Mutations in an antibody Fv modelled against LYR motif-containing protein 9

The target was LYR motif-containing protein 9: MAPLPGAELVQRPLQLYRYLLCCCRQLPTQGIQEHYKHAVRQSFRVHADEDNPERIQQIIKRAIEDADWVMNKYRKQH

The starting Fv, with heavy (H:) and light (L:) chains each numbered sequentially, was: VH: EVQLQQSGPELVKPGASVKISCKASGYDFDYYGMNWVKQSHGKNLEWIGLILSLVDAIRYNQKFKGKATLTVDKSSRTAYMELLSLTSEDSAVYYCARKDIDLVWTIVWGAGTTVTVSS VL: DIQMTQTTSSLSASLGDRVTISCRASQDIKKLIHWYQQKPDGTVNLLIFYATKLQSGVPSRFSGSGSGTDYSLTISNLEQEDIATYFCQQTYNTPTTFGGGTKLEIK

The predicted pose of the binder on its target:
């Protein structure tokens, strides 16, 4: 199950950035939200010069899977 | 309309530093990055690096690490490149070129800034 | 780094001609190549992206082709304003790299 509606529409890096920040805002505390917002920004910094579409799609797929795992973790605890 | 205005020509001595600017207008500065490109002898183009203000990312071509420093001032929508420890090999035309986060090519280029390093 | 080679550094042609400018990559770049025109005054314009796609506002007499390591820019019906230097750029791997340029002159 996707972390939020519209995951299947995420095709481009800016769409992913916005989507992941929306996911972060659903986390239960501001401390947890800021922790994962930082992780999102760090991931985008590391990949800022990636221009290969195949690698970009792999990054997007993995990022959505990771977001789903994180959000499920905090739904069970909170 | 989208415009990139680069600072004027620089004549500098070896060993000095120079800081050139690229002022952006006509778009949302936060959603785009800025590439910098060196053109030597009117022909050879080399990518220097990218600064992306959305996430405060800076990426350098390894060849230019230690030579170039990229910064932005978001309030004035201006990108800067500082070149350190200038030699005659740094004499070139330097371009800023807008990076769309979602695109793999550069559509909008500045007019270039000529840097001349003379003894 | 991926090397981009434009073996022809200068090309002379007549108005109305069809010219082809070649670019070879040191490895397969899977059509992640873009073509730029640099006018004599230094102005740089994107012509073709992703090997074959025409940028908005660029005349249809410009076209791109190729795959793998071998790519070409074709200018049909050459006009006076086409006097420029033409560069290819790969964005398959970081750092992005450019060909050495092909200067087009009118006889």
């Amino acid at each position: 199950m996707a972390p939020l509606p519209g995951a299947e529409l995420v095709q481009r890096p800016l769409q992913l950035y916005r989507y992941l920040l929306c996911c972060c805002r659903q986390l239960p505390t501001q401390g947890i939200q800021e922790h994962y917002k930082h992780a999102v920004r760090q991931s985008f910094r590391v990949h800022a010069d990636e221009d290969n579409p195949e690698r970009i799609q792999q990054i997007i797929k993995r990022a959505i899977e990771d977001a789903d795992w994180v959000m499920n973790k905090y739904r069970k605890q909170h | 309309e989208v415009q990139l205005q680069q600072s004027g020509p620089e004549l500098v001595k070896p060993g000095a530093s120079v800081k050139i600017s690229c002022k952006a207008s006509g778009y949302d500065f936060d959603y785009y990055g800025m590439n910098w490109v060196k053109q030597s002898h009117g022909k050879n183009l080399e990518w220097i690096g990218l600064i992306l203000s959305l996430v405060d990312a800076i990426r350098y071509n390894q060849k230019f690490k230690g030579k170039a420093t990229l910064t932005v001032d978001k309030s004035s929508r201006t990108a800067y490149m500082e070149l350190l420890s200038l030699t005659s090999e740094d004499s070139a035309v330097y371009y800023c070129a807008r990076k769309d986060i979602d695109l793999v090519w550069t559509i909008v280029w500045g007019a270039g800034t000529t840097v001349t390093v003379s003894s | 780094d991926i090397q981009m080679t434009q073996t022809t550094s200068s090309l002379s042609a007549s108005l109305g001609d069809r010219v082809t400018i070649s670019c070879r990559a040191s490895q397969d770049i899977k059509k992640l190549i873009h073509w730029y025109q640099q006018k004599p005054d230094g102005t740089v314009n994107l012509l073709i992206f992703y090997a074959t796609k025409l940028q908005s506002g660029v005349p249809s007499r410009f076209s791109g082709s190729g795959s793998g390591t071998d790519y070409s820019l074709t200018i049909s019906n050459l006009e006076q304003e086409d006097i420029a230097t033409y560069f290819c750029q790969q964005t398959y791997n970081t750092p992005t790299t450019f060909g050495g340029g092909t200067k087009l002159e009118i006889k």

Every structure and binding effect described here was computed, not measured.

The first design combined H:p.Tyr31Glu, L:p.Ile33Leu and L:p.Thr91Val. H:Tyr31 had rested against target Leu14 and L:Thr91 against Asp51 (unprefixed residues are the target's), while L:Ile33 had no lasting contact. Predicted binding went up, making this the working design. Both contacts survived, H:Glu31 added a salt bridge to Arg18, and L:Tyr50 engaged Asp51 and Pro53. Any of these features may have contributed.

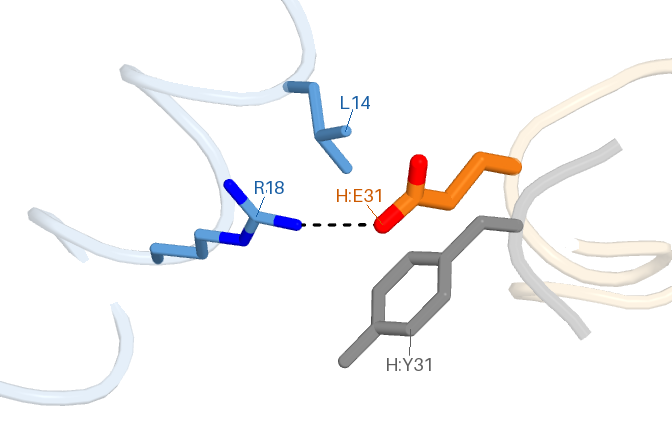
H:p.Tyr31Glu beside Leu14 and Arg18, with the old side chain gray, the new one orange and target residues blue. Here and below, any dashes link polar atoms that lie close in one sampled model; the text goes by what most predictions agree on, which may be fewer bonds.

The next design carried H:p.Ala57Lys, H:p.Ile107Asp and L:p.Thr94Lys. H:Ala57 had touched Arg45, L:Thr94 had hydrogen-bonded to Asp49, and H:Ile107 had no steady partner. Following these mutations, predicted binding was reduced. H:Lys57 paired with Asp49 and L:Lys94 with Asp51, but H:Leu50 left Ala48 and Asp49, and H:Val55 left Tyr17. Lost packing, or the new charge at H:107, may have outweighed the salt bridges.

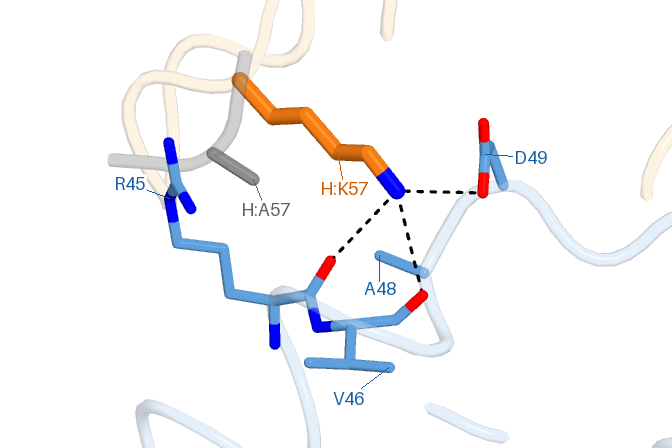
H:p.Ala57Lys with Arg45, Val46, Ala48 and Asp49.

H:p.Leu50Asn, H:p.Ile101Val and L:p.Tyr50Ser came together. H:Leu50 had covered Ala48 and Asp49, H:Ile101 had grazed Pro13 and Leu14, and L:Tyr50 had met Pro53 and the Asp51 backbone. So altered, the Fv was predicted to bind far less readily. No reliable pose emerged, perhaps because every replacement offered less nonpolar surface.

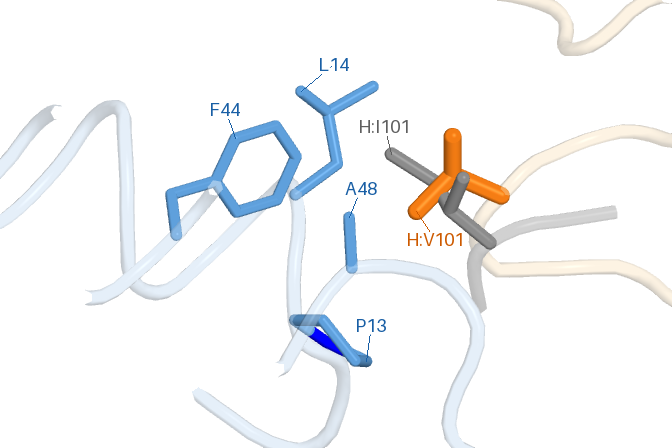
H:p.Ile101Val with Pro13, Leu14, Phe44 and Ala48.

Another design joined H:p.Glu31Asp, H:p.Trp105Phe and L:p.Asn93Lys. H:Glu31 had contacted Leu14 and Arg18, L:Asn93 had brushed Arg55, and H:Trp105 had no stable contact. Predicted binding stayed about level, and the mutations were not retained. The shorter H:Asp31 still reached both partners, and the other new residues held no steady contacts, which probably explained the tolerance.

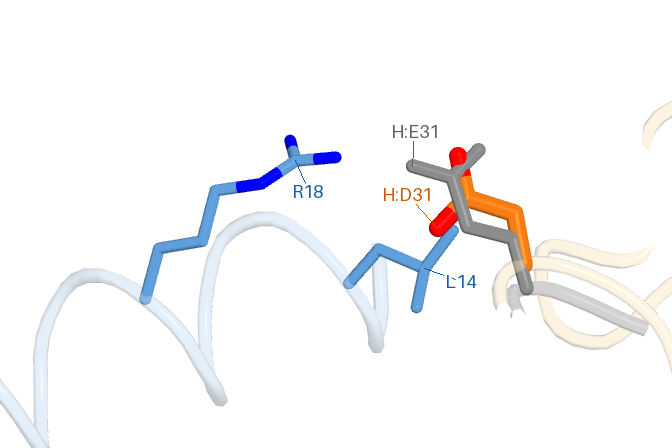
H:p.Glu31Asp with Leu14 and Arg18.

H:p.Val55Gln, H:p.Lys99Leu and L:p.Leu32His followed. H:Val55 had nestled among Tyr17, Arg41, Phe44 and Arg45, H:Lys99 had bound Asp51 and the Glu50 backbone, and L:Leu32 had touched Asn52. With these mutations, predicted binding was greatly reduced. The complex could not be modelled with confidence. Placing a polar group at a largely nonpolar site and removing a partner for Asp51 were both plausible causes.

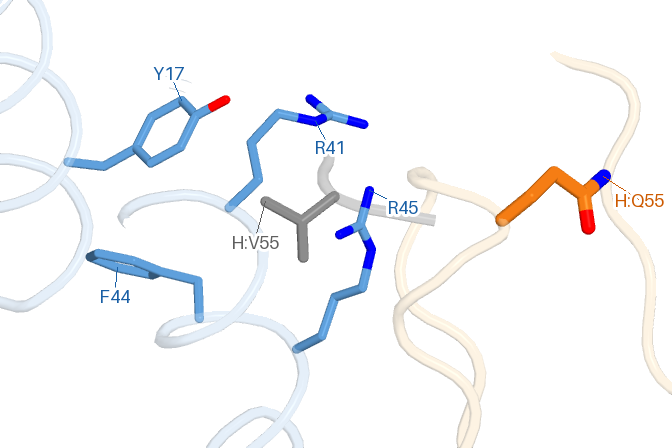
H:p.Val55Gln laid onto the earlier design's pose, with Tyr17, Arg41, Phe44 and Arg45.

H:p.Leu50Tyr, H:p.Leu54Gln and L:p.Val91Thr replaced residues lying against Ala48 and Asp49, Tyr17, and Asp51, respectively. This Fv was expected to bind far less readily, and its placement was uncertain. Since L:Thr91 had been accommodated at the start, crowding at H:50 or lost hydrophobic contact at H:54 seemed likelier explanations.

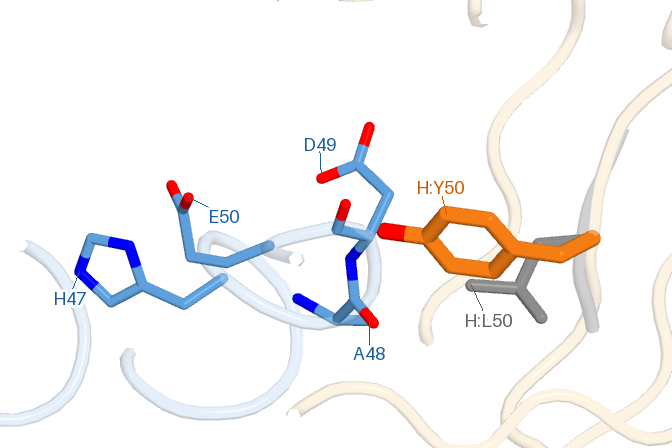
H:p.Leu50Tyr laid onto the earlier design's pose, with His47, Ala48, Asp49 and Glu50.

The next design paired H:p.Gly33Phe with H:p.Ala57Lys and L:p.Thr94Lys. H:Gly33 had no lasting contact, H:Ala57 had touched Arg45, and L:Thr94 had bonded to Asp49. Predicted binding went up, and this became the working design. H:Phe33 took over Ala48 and Asp49 from H:Leu50, while H:Leu54 and H:Ile101 reached Phe44. H:Lys57 bound Asp49 and the backbone of Arg45 and Val46, and L:Lys94 bridged Asp49 and Asp51. The same lysines had fared worse in the second design, so the difference lay in adding H:Phe33, keeping H:Ile107, or both.

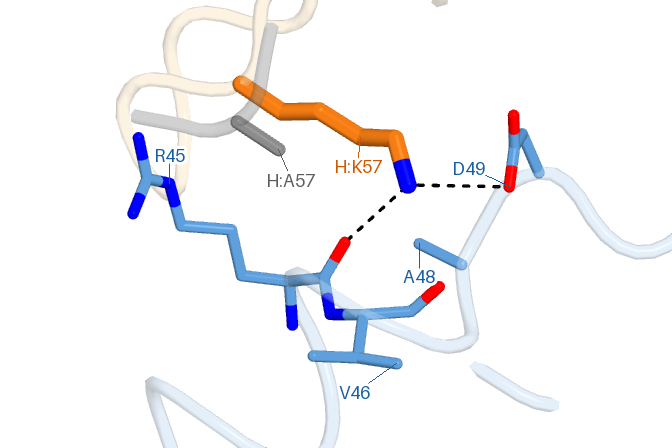
H:p.Ala57Lys with Arg45, Val46, Ala48 and Asp49.

H:p.Arg59Asn, H:p.Ile101Trp and H:p.Asp102Ile were then combined. H:Arg59 had paired with Asp49, H:Ile101 had lain against Pro13, Leu14 and Phe44, and H:Asp102 had touched Arg12 and bonded to the Leu14 backbone. Following these mutations, predicted binding was sharply reduced. H:Asn59 hydrogen-bonded to Asp49, but both it and L:Lys94 lacked a salt bridge there. H:Trp101 exchanged Leu14 for Ala48, and H:Ile102 reached Pro13 and Ile56 but lost the backbone bond. New packing apparently could not replace the polar interactions.

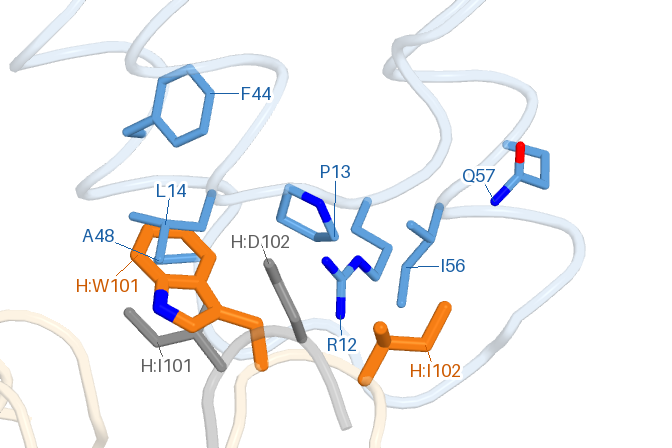
H:p.Asp102Ile and H:p.Ile101Trp with Arg12, Pro13, Leu14, Phe44, Ala48 and Ile56.

Another design carried H:p.Phe33Tyr, H:p.Leu54Phe and H:p.Asp102Ser. H:Phe33 had covered Ala48 and Asp49, H:Leu54 had met Tyr17 and Phe44, and H:Asp102 had engaged Arg12 and Leu14. The Fv was now predicted to bind much less readily. H:Tyr33 bonded to Asp51 but left Ala48, H:Phe54 added Leu14, and H:Ser102 made only a main-chain bond to Arg12. Losing the carboxylate's hold on the Leu14 backbone may again have mattered.

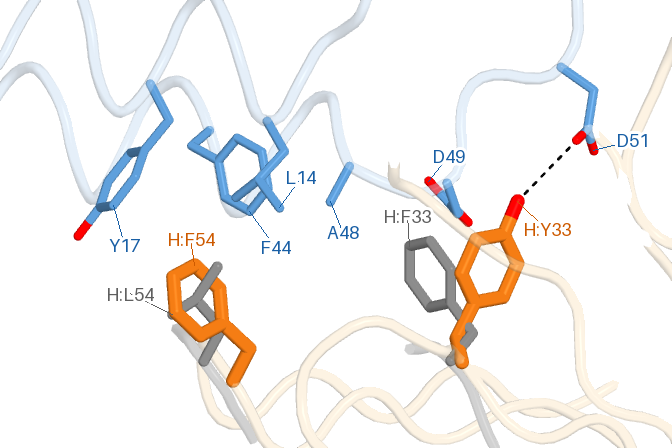
H:p.Leu54Phe and H:p.Phe33Tyr with Leu14, Tyr17, Phe44, Ala48, Asp49 and Asp51.

H:p.Asp28Asn, H:p.Glu31Leu and H:p.Leu103Lys came next. H:Asp28 had no steady partner, H:Glu31 had contacted Leu14 and Arg18, and H:Leu103 had touched Arg12. Modelled binding essentially stayed put, and the working design stood. H:Leu31 kept only Leu14 and H:Lys103 left Arg12, while H:Asp102 gained bonds to Arg12 and the Gln15 backbone. The Arg18 salt bridge thus appeared dispensable, or at least replaceable.

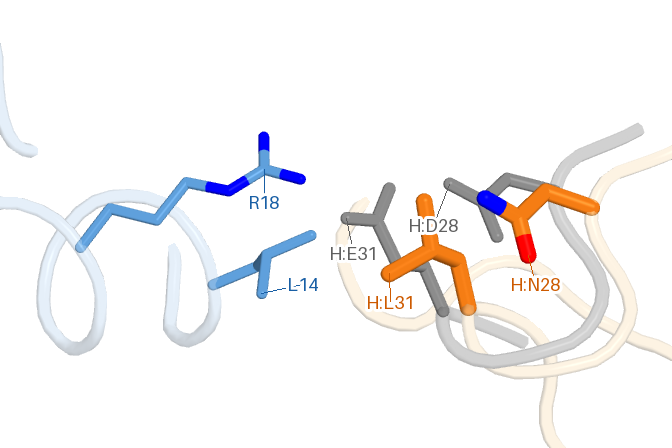
H:p.Glu31Leu and H:p.Asp28Asn with Leu14 and Arg18.

H:p.Phe33Trp, H:p.Val55Asp and H:p.Lys57Arg altered the ring over Ala48 and Asp49, the valine beside Tyr17 and Phe44, and the lysine linking Arg45, Val46 and Asp49. After these mutations, predicted binding was severely reduced. No dependable pose was found. Burying a charge at H:55 was a plausible cause, consistent with the glutamine design.

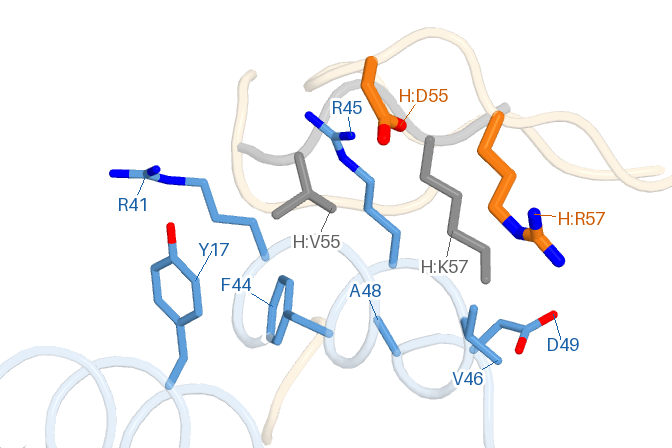
H:p.Lys57Arg and H:p.Val55Asp with Tyr17, Arg41, Phe44, Arg45, Val46, Ala48 and Asp49.

H:p.Glu31Asn, H:p.Phe33Leu and H:p.Lys57Arg changed residues that had contacted Leu14 and Arg18, Ala48 and Asp49, and Arg45, Val46 and Asp49, respectively. The resulting Fv was expected to bind less readily. H:Asn31 lost Arg18, H:Leu33 lost Ala48, and H:Arg57 kept its salt bridge but missed the Val46 backbone. These small losses may have added up.

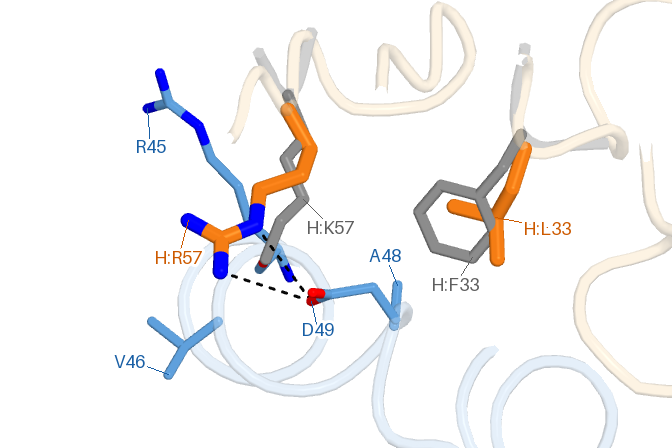
H:p.Lys57Arg and H:p.Phe33Leu with Arg45, Val46, Ala48 and Asp49.

A further design joined H:p.Lys57Phe, L:p.Leu32His and L:p.Val91His. H:Lys57 had bonded to Arg45, Val46 and Asp49, L:Leu32 had touched Asn52, and L:Val91 had rested on Asp51. Predicted binding went down steeply. H:Phe57 lay against Arg45, Ala48 and Asp49 without polar bonds, L:His32 shifted to Pro53, and L:His91 scarcely reached Asp51. Both the missing amine and looser light-chain packing probably contributed.

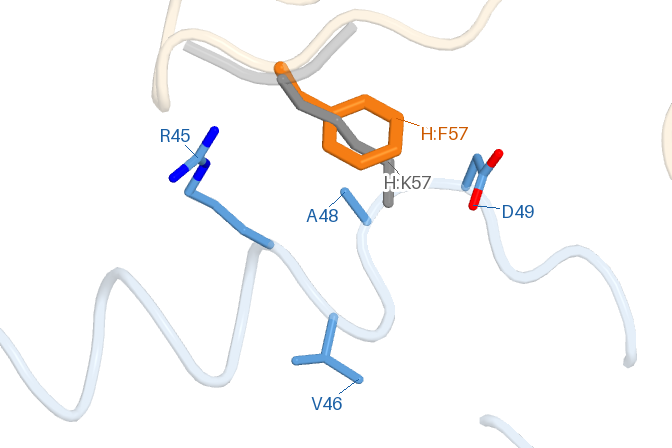
H:p.Lys57Phe with Arg45, Val46, Ala48 and Asp49.

H:p.Phe33Trp, H:p.Leu52Ile and L:p.Leu32Gln were also combined. H:Phe33 had covered Ala48 and Asp49, H:Leu52 had skimmed Phe44 and Ala48, and L:Leu32 had met Asn52. Following these mutations, predicted binding was greatly reduced. Yet H:Trp33 spanned Ala48 through Asp51, H:Ile52 packed against Ala48 and Asp49, and L:Gln32 retained Asn52. Although H:Ile101 lost Phe44, the contacts did not readily explain the drop.

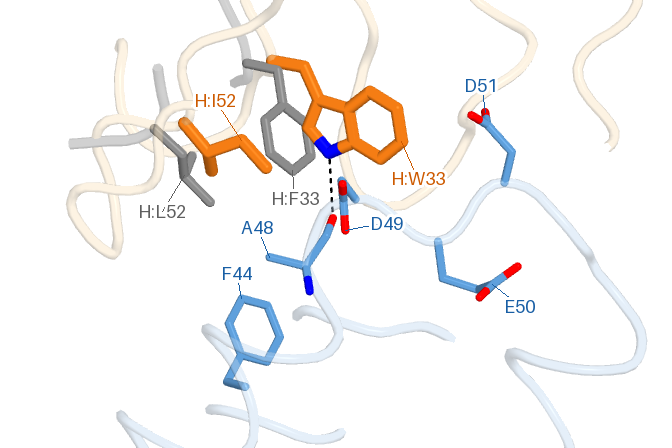
H:p.Phe33Trp and H:p.Leu52Ile with Phe44, Ala48, Asp49, Glu50 and Asp51.

H:p.Ser53Pro, H:p.Asp100Ser and H:p.Trp105Gly replaced heavy-chain loop residues without steady target contacts. The Fv was predicted to bind more readily and became the working design. The new residues likewise stayed clear of the target, but H:Leu52 settled against Phe44, the main-chain bond to Arg41 passed from H:Leu54 to H:Val55, and H:Asp102 bonded to Arg12. The benefit was presumably indirect, perhaps through loop shape.

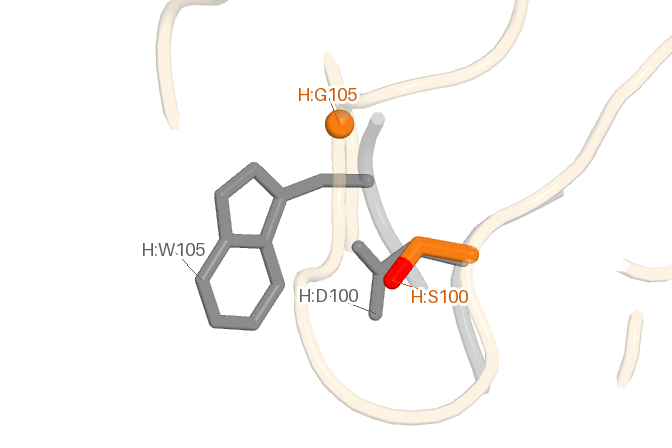
H:p.Trp105Gly and H:p.Asp100Ser, with no target residue close enough to be drawn.

That design was the best overall, with a confidently modelled interface and far better predicted binding than the start: VH: EVQLQQSGPELVKPGASVKISCKASGYDFDEYFMNWVKQSHGKNLEWIGLILPLVDKIRYNQKFKGKATLTVDKSSRTAYMELLSLTSEDSAVYYCARKSIDLVGTIVWGAGTTVTVSS VL: DIQMTQTTSSLSASLGDRVTISCRASQDIKKLLHWYQQKPDGTVNLLIFYATKLQSGVPSRFSGSGSGTDYSLTISNLEQEDIATYFCQQVYNKPTTFGGGTKLEIK

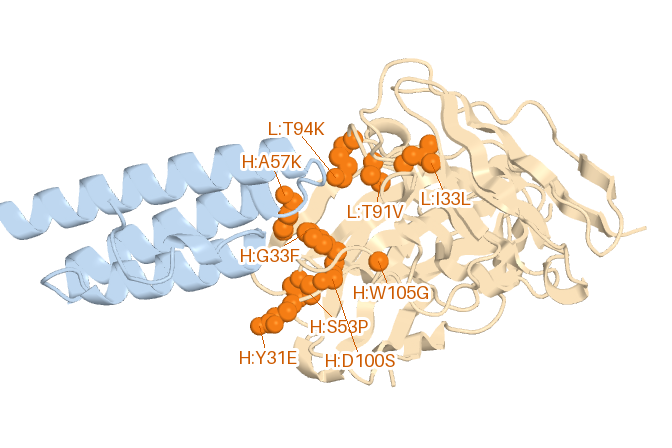
The whole final complex, with the target pale blue, the binder pale orange and side chains differing from the start as orange spheres.

Although no mutation was tested alone, the predictions favored positive charge around Asp49 and Asp51, supplied by H:Lys57, H:Arg59, H:Lys99 and L:Lys94, with H:Phe33 covering Ala48. They favored aliphatic side chains at H:52, H:54, H:55 and H:101 against the surface formed by Pro13, Leu14, Tyr17 and Phe44. H:Asp102 suited the Leu14 and Gln15 backbone, H:Asp56 complemented Arg41, and L:Leu32, L:Tyr50 and L:Val91 packed along Asp51 to Pro53. H:31 was more permissive, and loop positions away from the target were worth varying. The predictions argued against polar replacements at H:54 or H:55, larger rings at H:33, and trading the polar bonds at H:57 or H:102 for packing alone.